# Reading an antibody interface with an antibiotic biosynthesis monooxygenase

The target, an antibiotic biosynthesis monooxygenase from Micromonosporaceae: MAFIQIIEYQTDQPDAVQALADQMRSESEASGTAPRFTTLVRGKDRDKANSYVTIVEFPTYADAEASNDDPQVQAFAAAMQNLATAPPRFLNLDVIDRYPA

The starting antibody Fv: VH: EVQLVESGPALVKPTQTLTLTCSFSGFSLSSGVVAASWIRQPPGKALEWLALIQILPDNDYITYSSSLKTRLTISKDTSKSQVVLTMTNMDPVDTATYYCARTKFKLGNGSYFFDLWGRGTLVTVSS VL: QPVLTQPPSASGTPGQRVTISCSGSSSNIGYYGVSWYQQVPGTAPKLLIYGNDKRLSGVPDRFSGSKSATSASLAISGLQSEDEADYYCAALDDSLGGGIVFGGGTKLTVL

Co-folded model of the target and the binder:
Amino acid sequence: MAFIQIIEYQTDQPDAVQALADQMRSESEASGTAPRFTTLVRGKDRDKANSYVTIVEFPTYADAEASNDDPQVQAFAAAMQNLATAPPRFLNLDVIDRYPA
Amino acid sequence: EVQLVESGPALVKPTQTLTLTCSFSGFSLSSGVVAASWIRQPPGKALEWLALIQILPDNDYITYSSSLKTRLTISKDTSKSQVVLTMTNMDPVDTATYYCARTKFKLGNGSYFFDLWGRGTLVTVSS
Amino acid sequence: QPVLTQPPSASGTPGQRVTISCSGSSSNIGYYGVSWYQQVPGTAPKLLIYGNDKRLSGVPDRFSGSKSATSASLAISGLQSEDEADYYCAALDDSLGGGIVFGGGTKLTVL
């Protein structure tokens, strides 16, 4: 069963967050390892200042747990601690429907 | 093989500053991402988290209990594999057993947890 | 300020199932995972459960954790006399500058 994690975060340093995200993607591509997620989307909230959302989908909940244990993912999360102005909020969803399929 | 040991004074007078040291044995603070917390427990009462330090390559991440933050300073001494807590203006109500604990974070649901605790050190604040 | 609320005591007889609740809010348990600790009197606390439902290696499988909305629960099945201890929940709370909060503790008595 597919699994989605939604991460709500706030930052006044969005370019630094983008740089971290770019670095992580570049290191993954250089190593040749496929990401565990099937989709990752990052958006800026149009109505709330300095507010952003990451939506990441995994093939299964187990894939999300394994991704969370990857040292590279943990290092990204640790670096985000100093860039976020408040603790991120997490929503964890089992996918019950998708359109288009 | 990894152990945490608290050290500091057993007795402190009111208004004095308390300094507690947490020593990590079998592990170096410079070997990666490491986090530690201080937690206290007054006799017969509940656990109270005081402070956390997460050691990072650039800047360490530090958080304090909001009610006590003006009295607390947490720092590291990586050359000694130590984390230090300073608490100013001690009062008899601060009498408690003080623990240091290795702190981990479960990414994905934002769960901080304390998977290894020291034995604790009792600090009595009395004239 | 309300933080995590636990019943001050709980009891059961050997072999029974006991649950200990931990009531929070959308500022803590609603968005953040819960950990559970056991403290035998005179000793340091020990981690049982983290991330709502993950047992630390070496913790018997008769200990289980769950979360629903803004509340969490620790269940102990097959209660044994050595389970007599104080139990604490903990979680991150984002309304207090991002600190960690403990519940008030539950003294479990095994009759």

The site combined helical residues between target Y61 and N82, the loop residues P87 and P88, and strand residues F3, Q5 and R89 to N92. Numbering runs sequentially along each chain, and antibody residues are marked VH or VL. All structures and effects here come from computational prediction and assessment of the interface, not from experiment.

## The heavy chain and the target's helices

The first step was VH L107V in CDR-H3, where leucine lay against target N68, A77 and F90 and hydrogen-bonded to N68 through its backbone. Computed binding went up, and the change was carried forward. Valine kept that bond and traded F90 for Q74. Its shorter, branched side chain may sit more easily beside the helices.

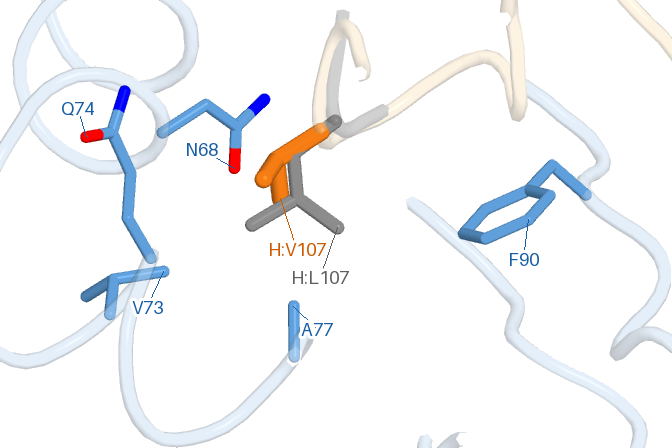
VH L107V near target N68, V73, Q74, A77 and F90, with the old side chain gray, the new one orange and the target blue. Here and below, any dashes link polar atoms that lie close in one sampled model; the discussion ignores those that don't recur across predictions.

Next came VH A35R, at a CDR-H1 alanine with no consistent target contact. Computed binding held level, so alanine stayed. Arginine only grazed target Q74 and A78, and gains elsewhere apparently offset losses at VH V107 and G108.

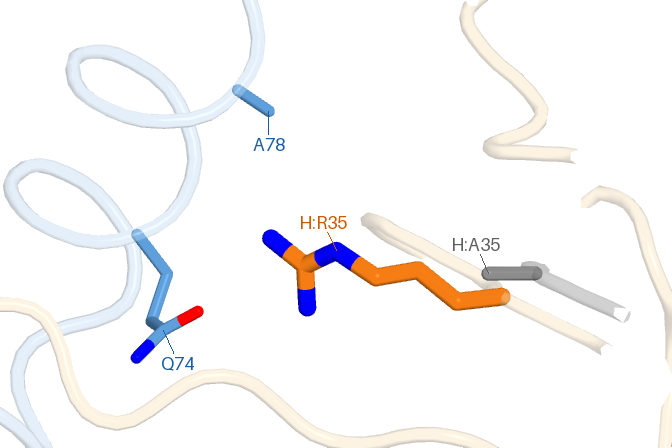
VH A35R with target Q74 and A78.

VH K106Y/G108V replaced a lysine salt-bridged to target E65 and a glycine whose backbone bonded to Q5 and N92. Computed binding rose sharply, making this the best design so far. Tyrosine hydrogen-bonded to E65 and rested against N68, while valine kept the backbone bonds and reached target Y61. Burying more surface while keeping polar partners probably helped, though neither change can be credited alone.

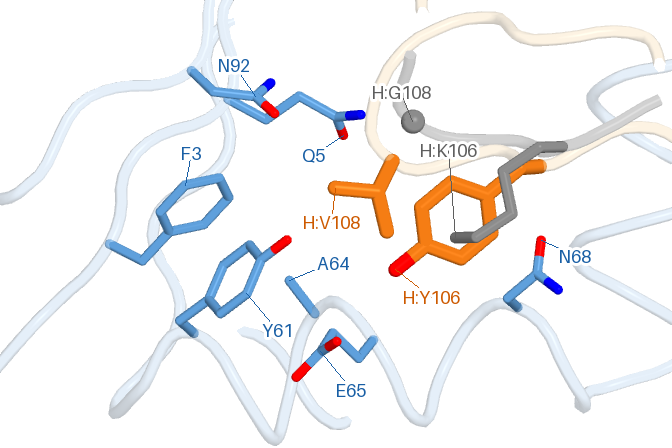
VH K106Y/G108V with target F3, Q5, Y61, A64, E65, N68 and N92.

## The loops facing the strand at R89 to L91

VL Y31F removed the hydroxyl from a CDR-L1 tyrosine that covered target R89 and L91 and made a backbone-to-backbone hydrogen bond with F90. Computed binding was essentially unchanged, and tyrosine was retained. Phenylalanine reproduced those contacts, suggesting that the hydroxyl contributed little.

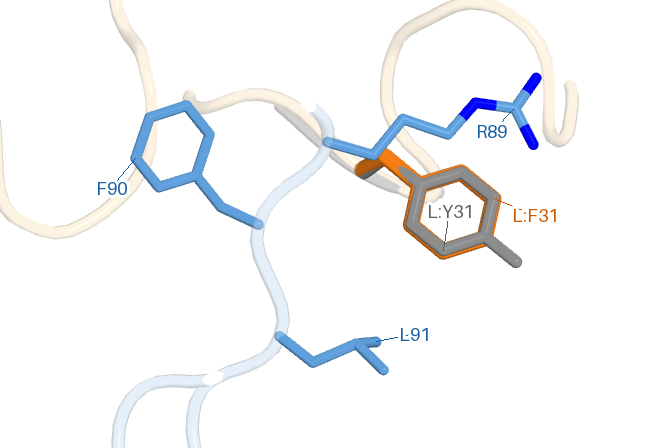
VL Y31F with target R89, F90 and L91.

VL Y31T put a small polar residue in place of that same ring over R89 and L91. Down went computed binding. Threonine hydrogen-bonded to R89 but lost L91 and the F90 bond, and neighboring VL Y32 lost contacts too. The ring may help seat the whole loop along the strand.

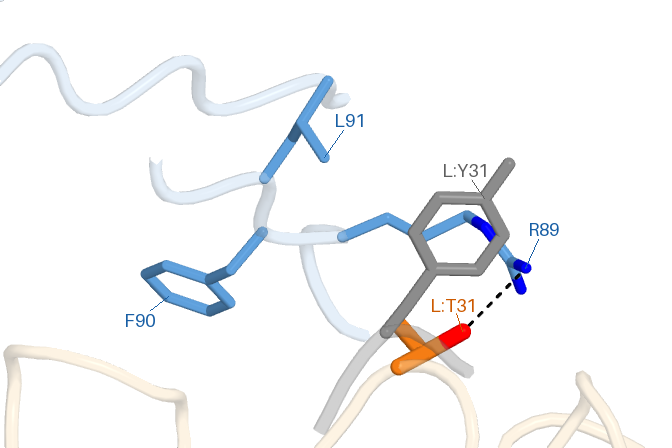
VL Y31T with target R89, F90 and L91.

VH G110V/Y112G changed two CDR-H3 residues that only brushed target F90 and Q81, respectively. Computed binding fell steeply. Valine met F90, but glycine made no lasting contact, and the antibody moved on the target, losing CDR-H2 contacts with Q81 and N82. Either change could have reshaped CDR-H3.

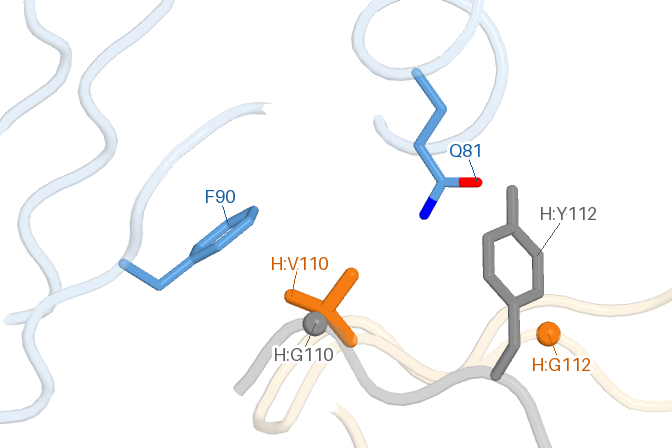
VH G110V/Y112G with target Q81 and F90.

VH V33I, at a valine touching target A75 and A78, was paired with VL Y31L, at the tyrosine spanning R89 to L91. The result was a large drop in computed binding. Isoleucine kept only A75 and leucine only R89, so both sites lost coverage and this step could not separate their effects.

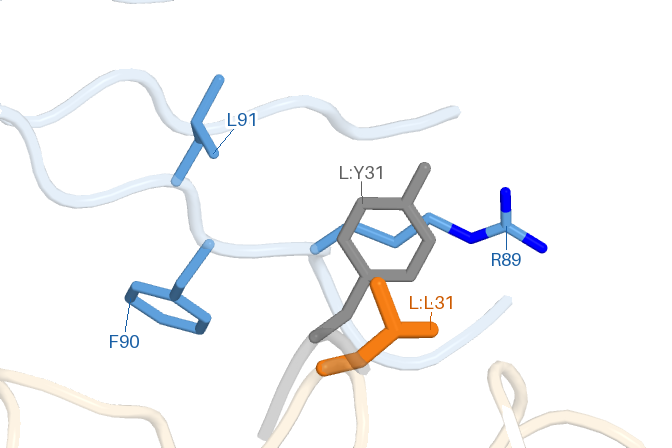
VL Y31L with target R89, F90 and L91.

## The CDR-H3 tip and the surrounding loops

In VH V107N/V108F, the first valine had touched target N68 and V73 and the second target Y61, and both had made backbone bonds to Q5. Computed binding went down substantially. Phenylalanine reached F3, Y61, A64 and N92, but asparagine lost its Q5 bond and the nonpolar contacts. Added bulk or polarity may have unsettled the tip despite the ring's wider reach.

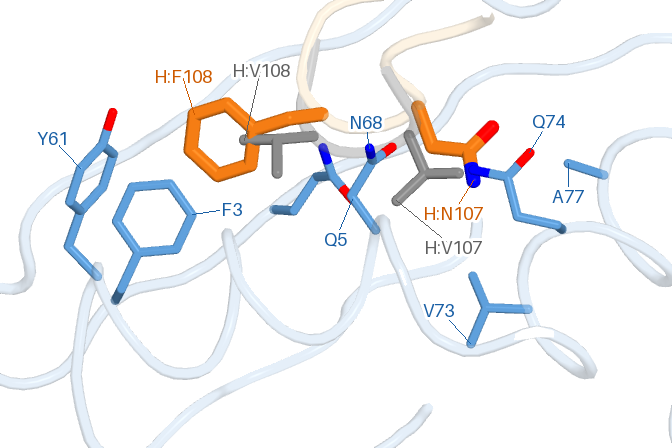
VH V107N/V108F with target F3, Q5, Y61, N68, V73, Q74 and A77.

VH V107L restored the original leucine beside target N68 and V73, while VL K54H replaced a CDR-L2 lysine salt-bridged to E65. Together they lowered computed binding. Leucine matched valine's contacts, histidine offered E65 only a hydrogen bond, and VL Y31 lost its bond to F90. The missing charge pair may have mattered, but the first step had also favored valine over leucine.

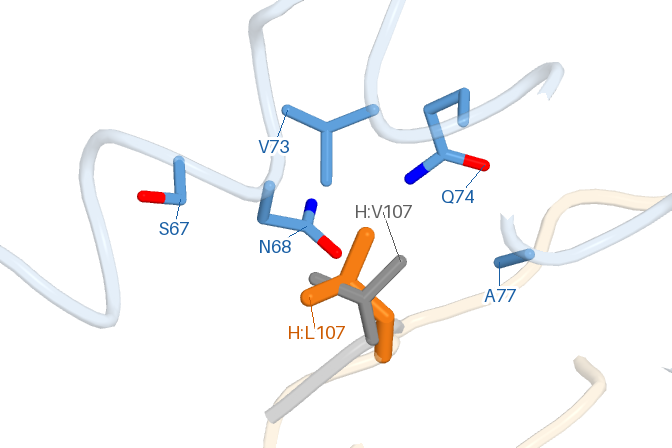
VH V107L with target S67, N68, V73, Q74 and A77.

VL Y31L was then tried alone, again replacing the ring over target R89 and L91. Computed binding dropped sharply, so this change could have accounted for the earlier paired result. Leucine held only R89, the F90 bond disappeared, and VL Y32 lost P87. Hydrophobicity alone seemed a poor substitute for a flat ring.

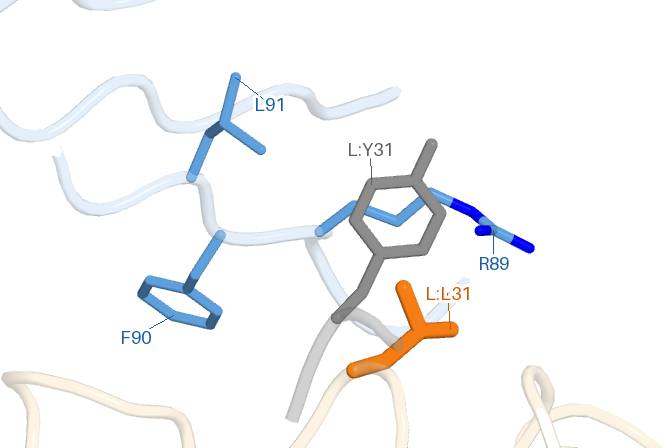
VL Y31L with target R89, F90 and L91.

VH D60E/VL Y31D changed a CDR-H2 aspartate in marginal contact with target N82, along with the tyrosine at R89 to L91. This step took computed binding down. Glutamate found no regular partner, and the new aspartate touched R89 without forming a salt bridge. Losing the ring is a likely cause, though CDR-H2 also let go of Q81 and N82.

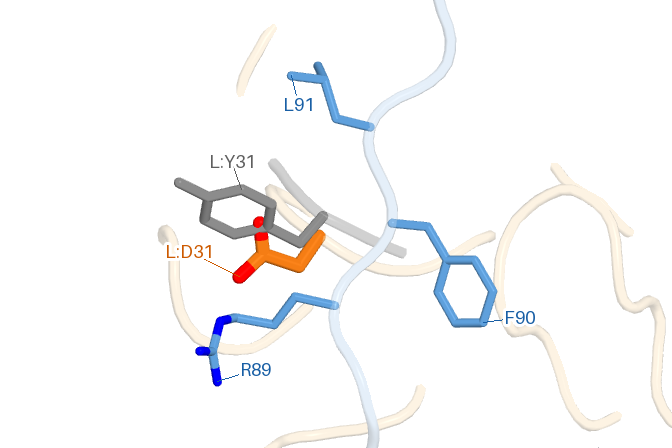
VL Y31D with target R89, F90 and L91.

## CDR-H3 and its neighbors around Q81 and F90

VH G110E gave a charged side chain to the glycine that skimmed target F90. Computed binding declined steeply. Glutamate bonded to Q81 and touched F90, yet VH F105 lost F90, VH V107 its bond to Q5, and VH N59 its bond to N82. The side chain probably crowded out established contacts.

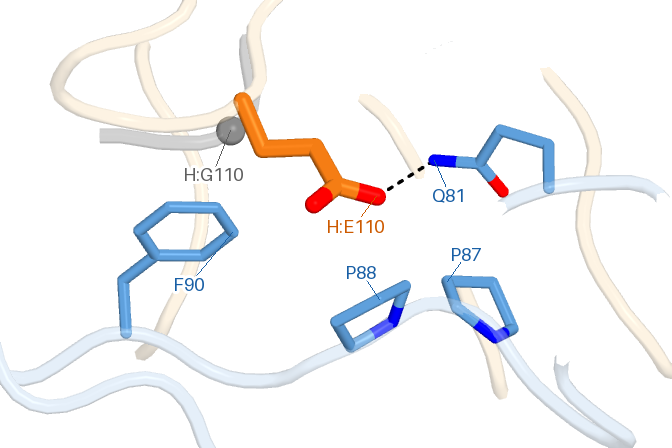
VH G110E with target Q81, P87, P88 and F90.

VH Y112S/VL L92F altered the tyrosine at the edge of target Q81 and a CDR-L3 leucine resting on P87. A large fall in computed binding followed. Serine made no persistent contact, phenylalanine still touched just P87, and CDR-H2 again lost contacts at Q81 and N82. The tyrosine may support neighboring loops, but it was not changed alone.

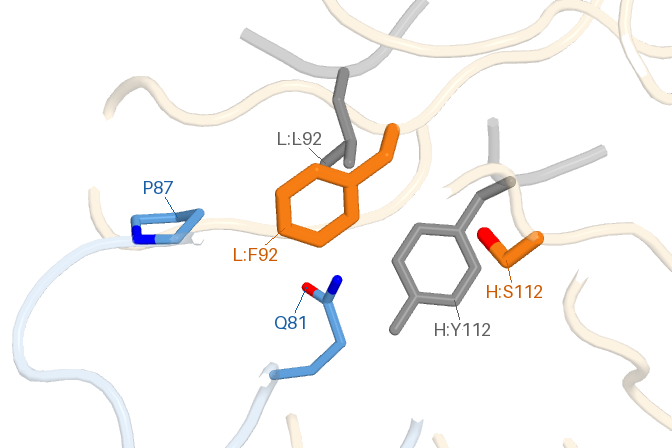
VH Y112S/VL L92F with target Q81 and P87.

VH L56F/V107F placed rings at a CDR-H2 leucine touching target A78 and at the valine beside N68 and V73. Computed binding went far down. VH F56 spread across Q74, A75 and A78, but VH F107 lost the Q5 bond and VH N59 the N82 bond. The rings may have been too bulky for this helical surface.

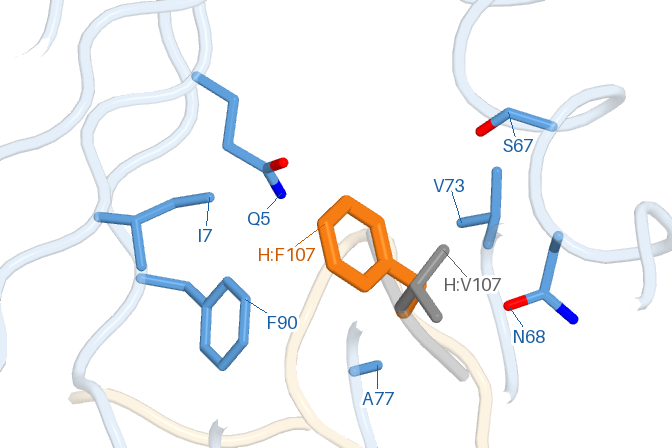
VH V107F with target Q5, I7, S67, N68, V73, A77 and F90.

VH G110T tried a smaller, uncharged replacement for the glycine near target F90. It sent computed binding sharply down. Threonine touched F90, while VH F105 lost that contact and the bonds from VH V107 to Q5 and VL Y31 to F90 broke. With valine and glutamate, this suggested a need for glycine's small size or backbone freedom.

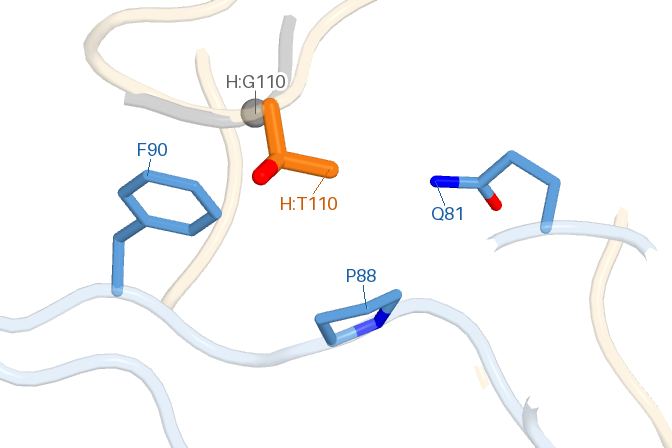
VH G110T with target Q81, P88 and F90.

VH N109F/Y112L replaced an asparagine lightly touching target F90 and N92, and the tyrosine bordering Q81. Computed binding fell by a wide margin. Phenylalanine reached target Y61 and N92, leucine had no stable partner, and CDR-H2 lost contacts at Q81 and N82. That loss accompanied every replacement of VH Y112, hinting at a supporting role without proving one.

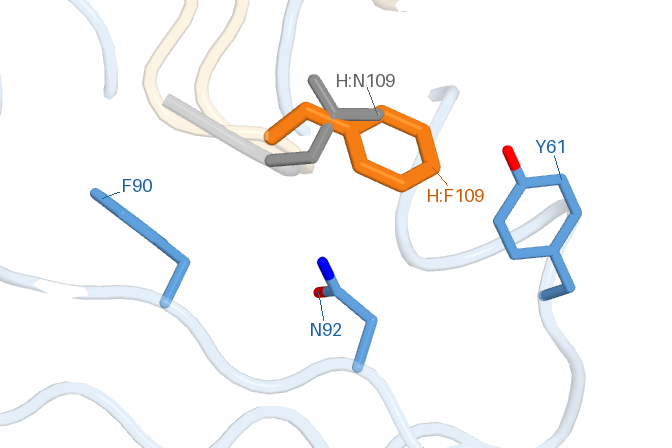
VH N109F with target Y61, F90 and N92.

## The whole interface

The best design overall carried VH K106Y/L107V/G108V, with computed binding far above the start and a confidently predicted interface.

Its sequence: VH: EVQLVESGPALVKPTQTLTLTCSFSGFSLSSGVVAASWIRQPPGKALEWLALIQILPDNDYITYSSSLKTRLTISKDTSKSQVVLTMTNMDPVDTATYYCARTKFYVVNGSYFFDLWGRGTLVTVSS VL: QPVLTQPPSASGTPGQRVTISCSGSSSNIGYYGVSWYQQVPGTAPKLLIYGNDKRLSGVPDRFSGSKSATSASLAISGLQSEDEADYYCAALDDSLGGGIVFGGGTKLTVL

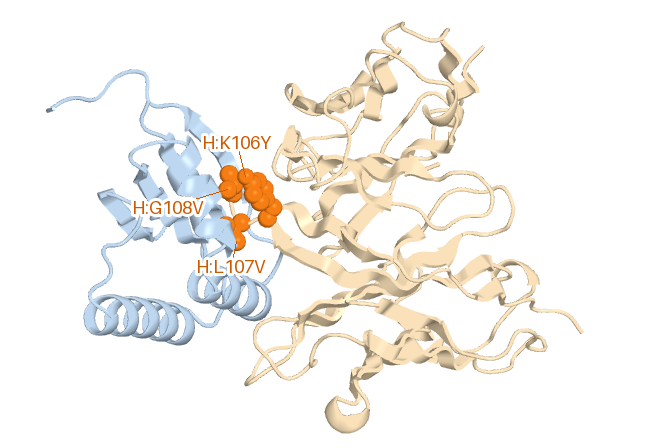
The final complex, with the target pale blue, the antibody pale orange and the changed side chains as orange spheres.

The predictions favor a CDR-H3 tip with tyrosine at VH 106 beside target E65 and N68, followed by compact valines at VH 107 and 108 whose backbones bond to Q5, N68 and N92. Along the strand they favor an aromatic ring at VL 31, either tyrosine or phenylalanine, and glycine at VH 110, where VH F105 meets F90.

Around this core, the favored design kept VH V33 and L56 against the helix alanines, VH N59 and Y61 near Q81 and N82, and VL Y32 and L92 over P87. Salt bridges joined VL K54 to E65 and VL D94 to R89. These positions and VH Y112 are sensible to preserve, though none was changed in isolation.

The predictions argue against nonaromatic residues at VL 31 and side chains at VH 110 and, less directly, against large rings at VH 107 to 109. New contacts tended not to pay when the existing backbone hydrogen bonds were lost.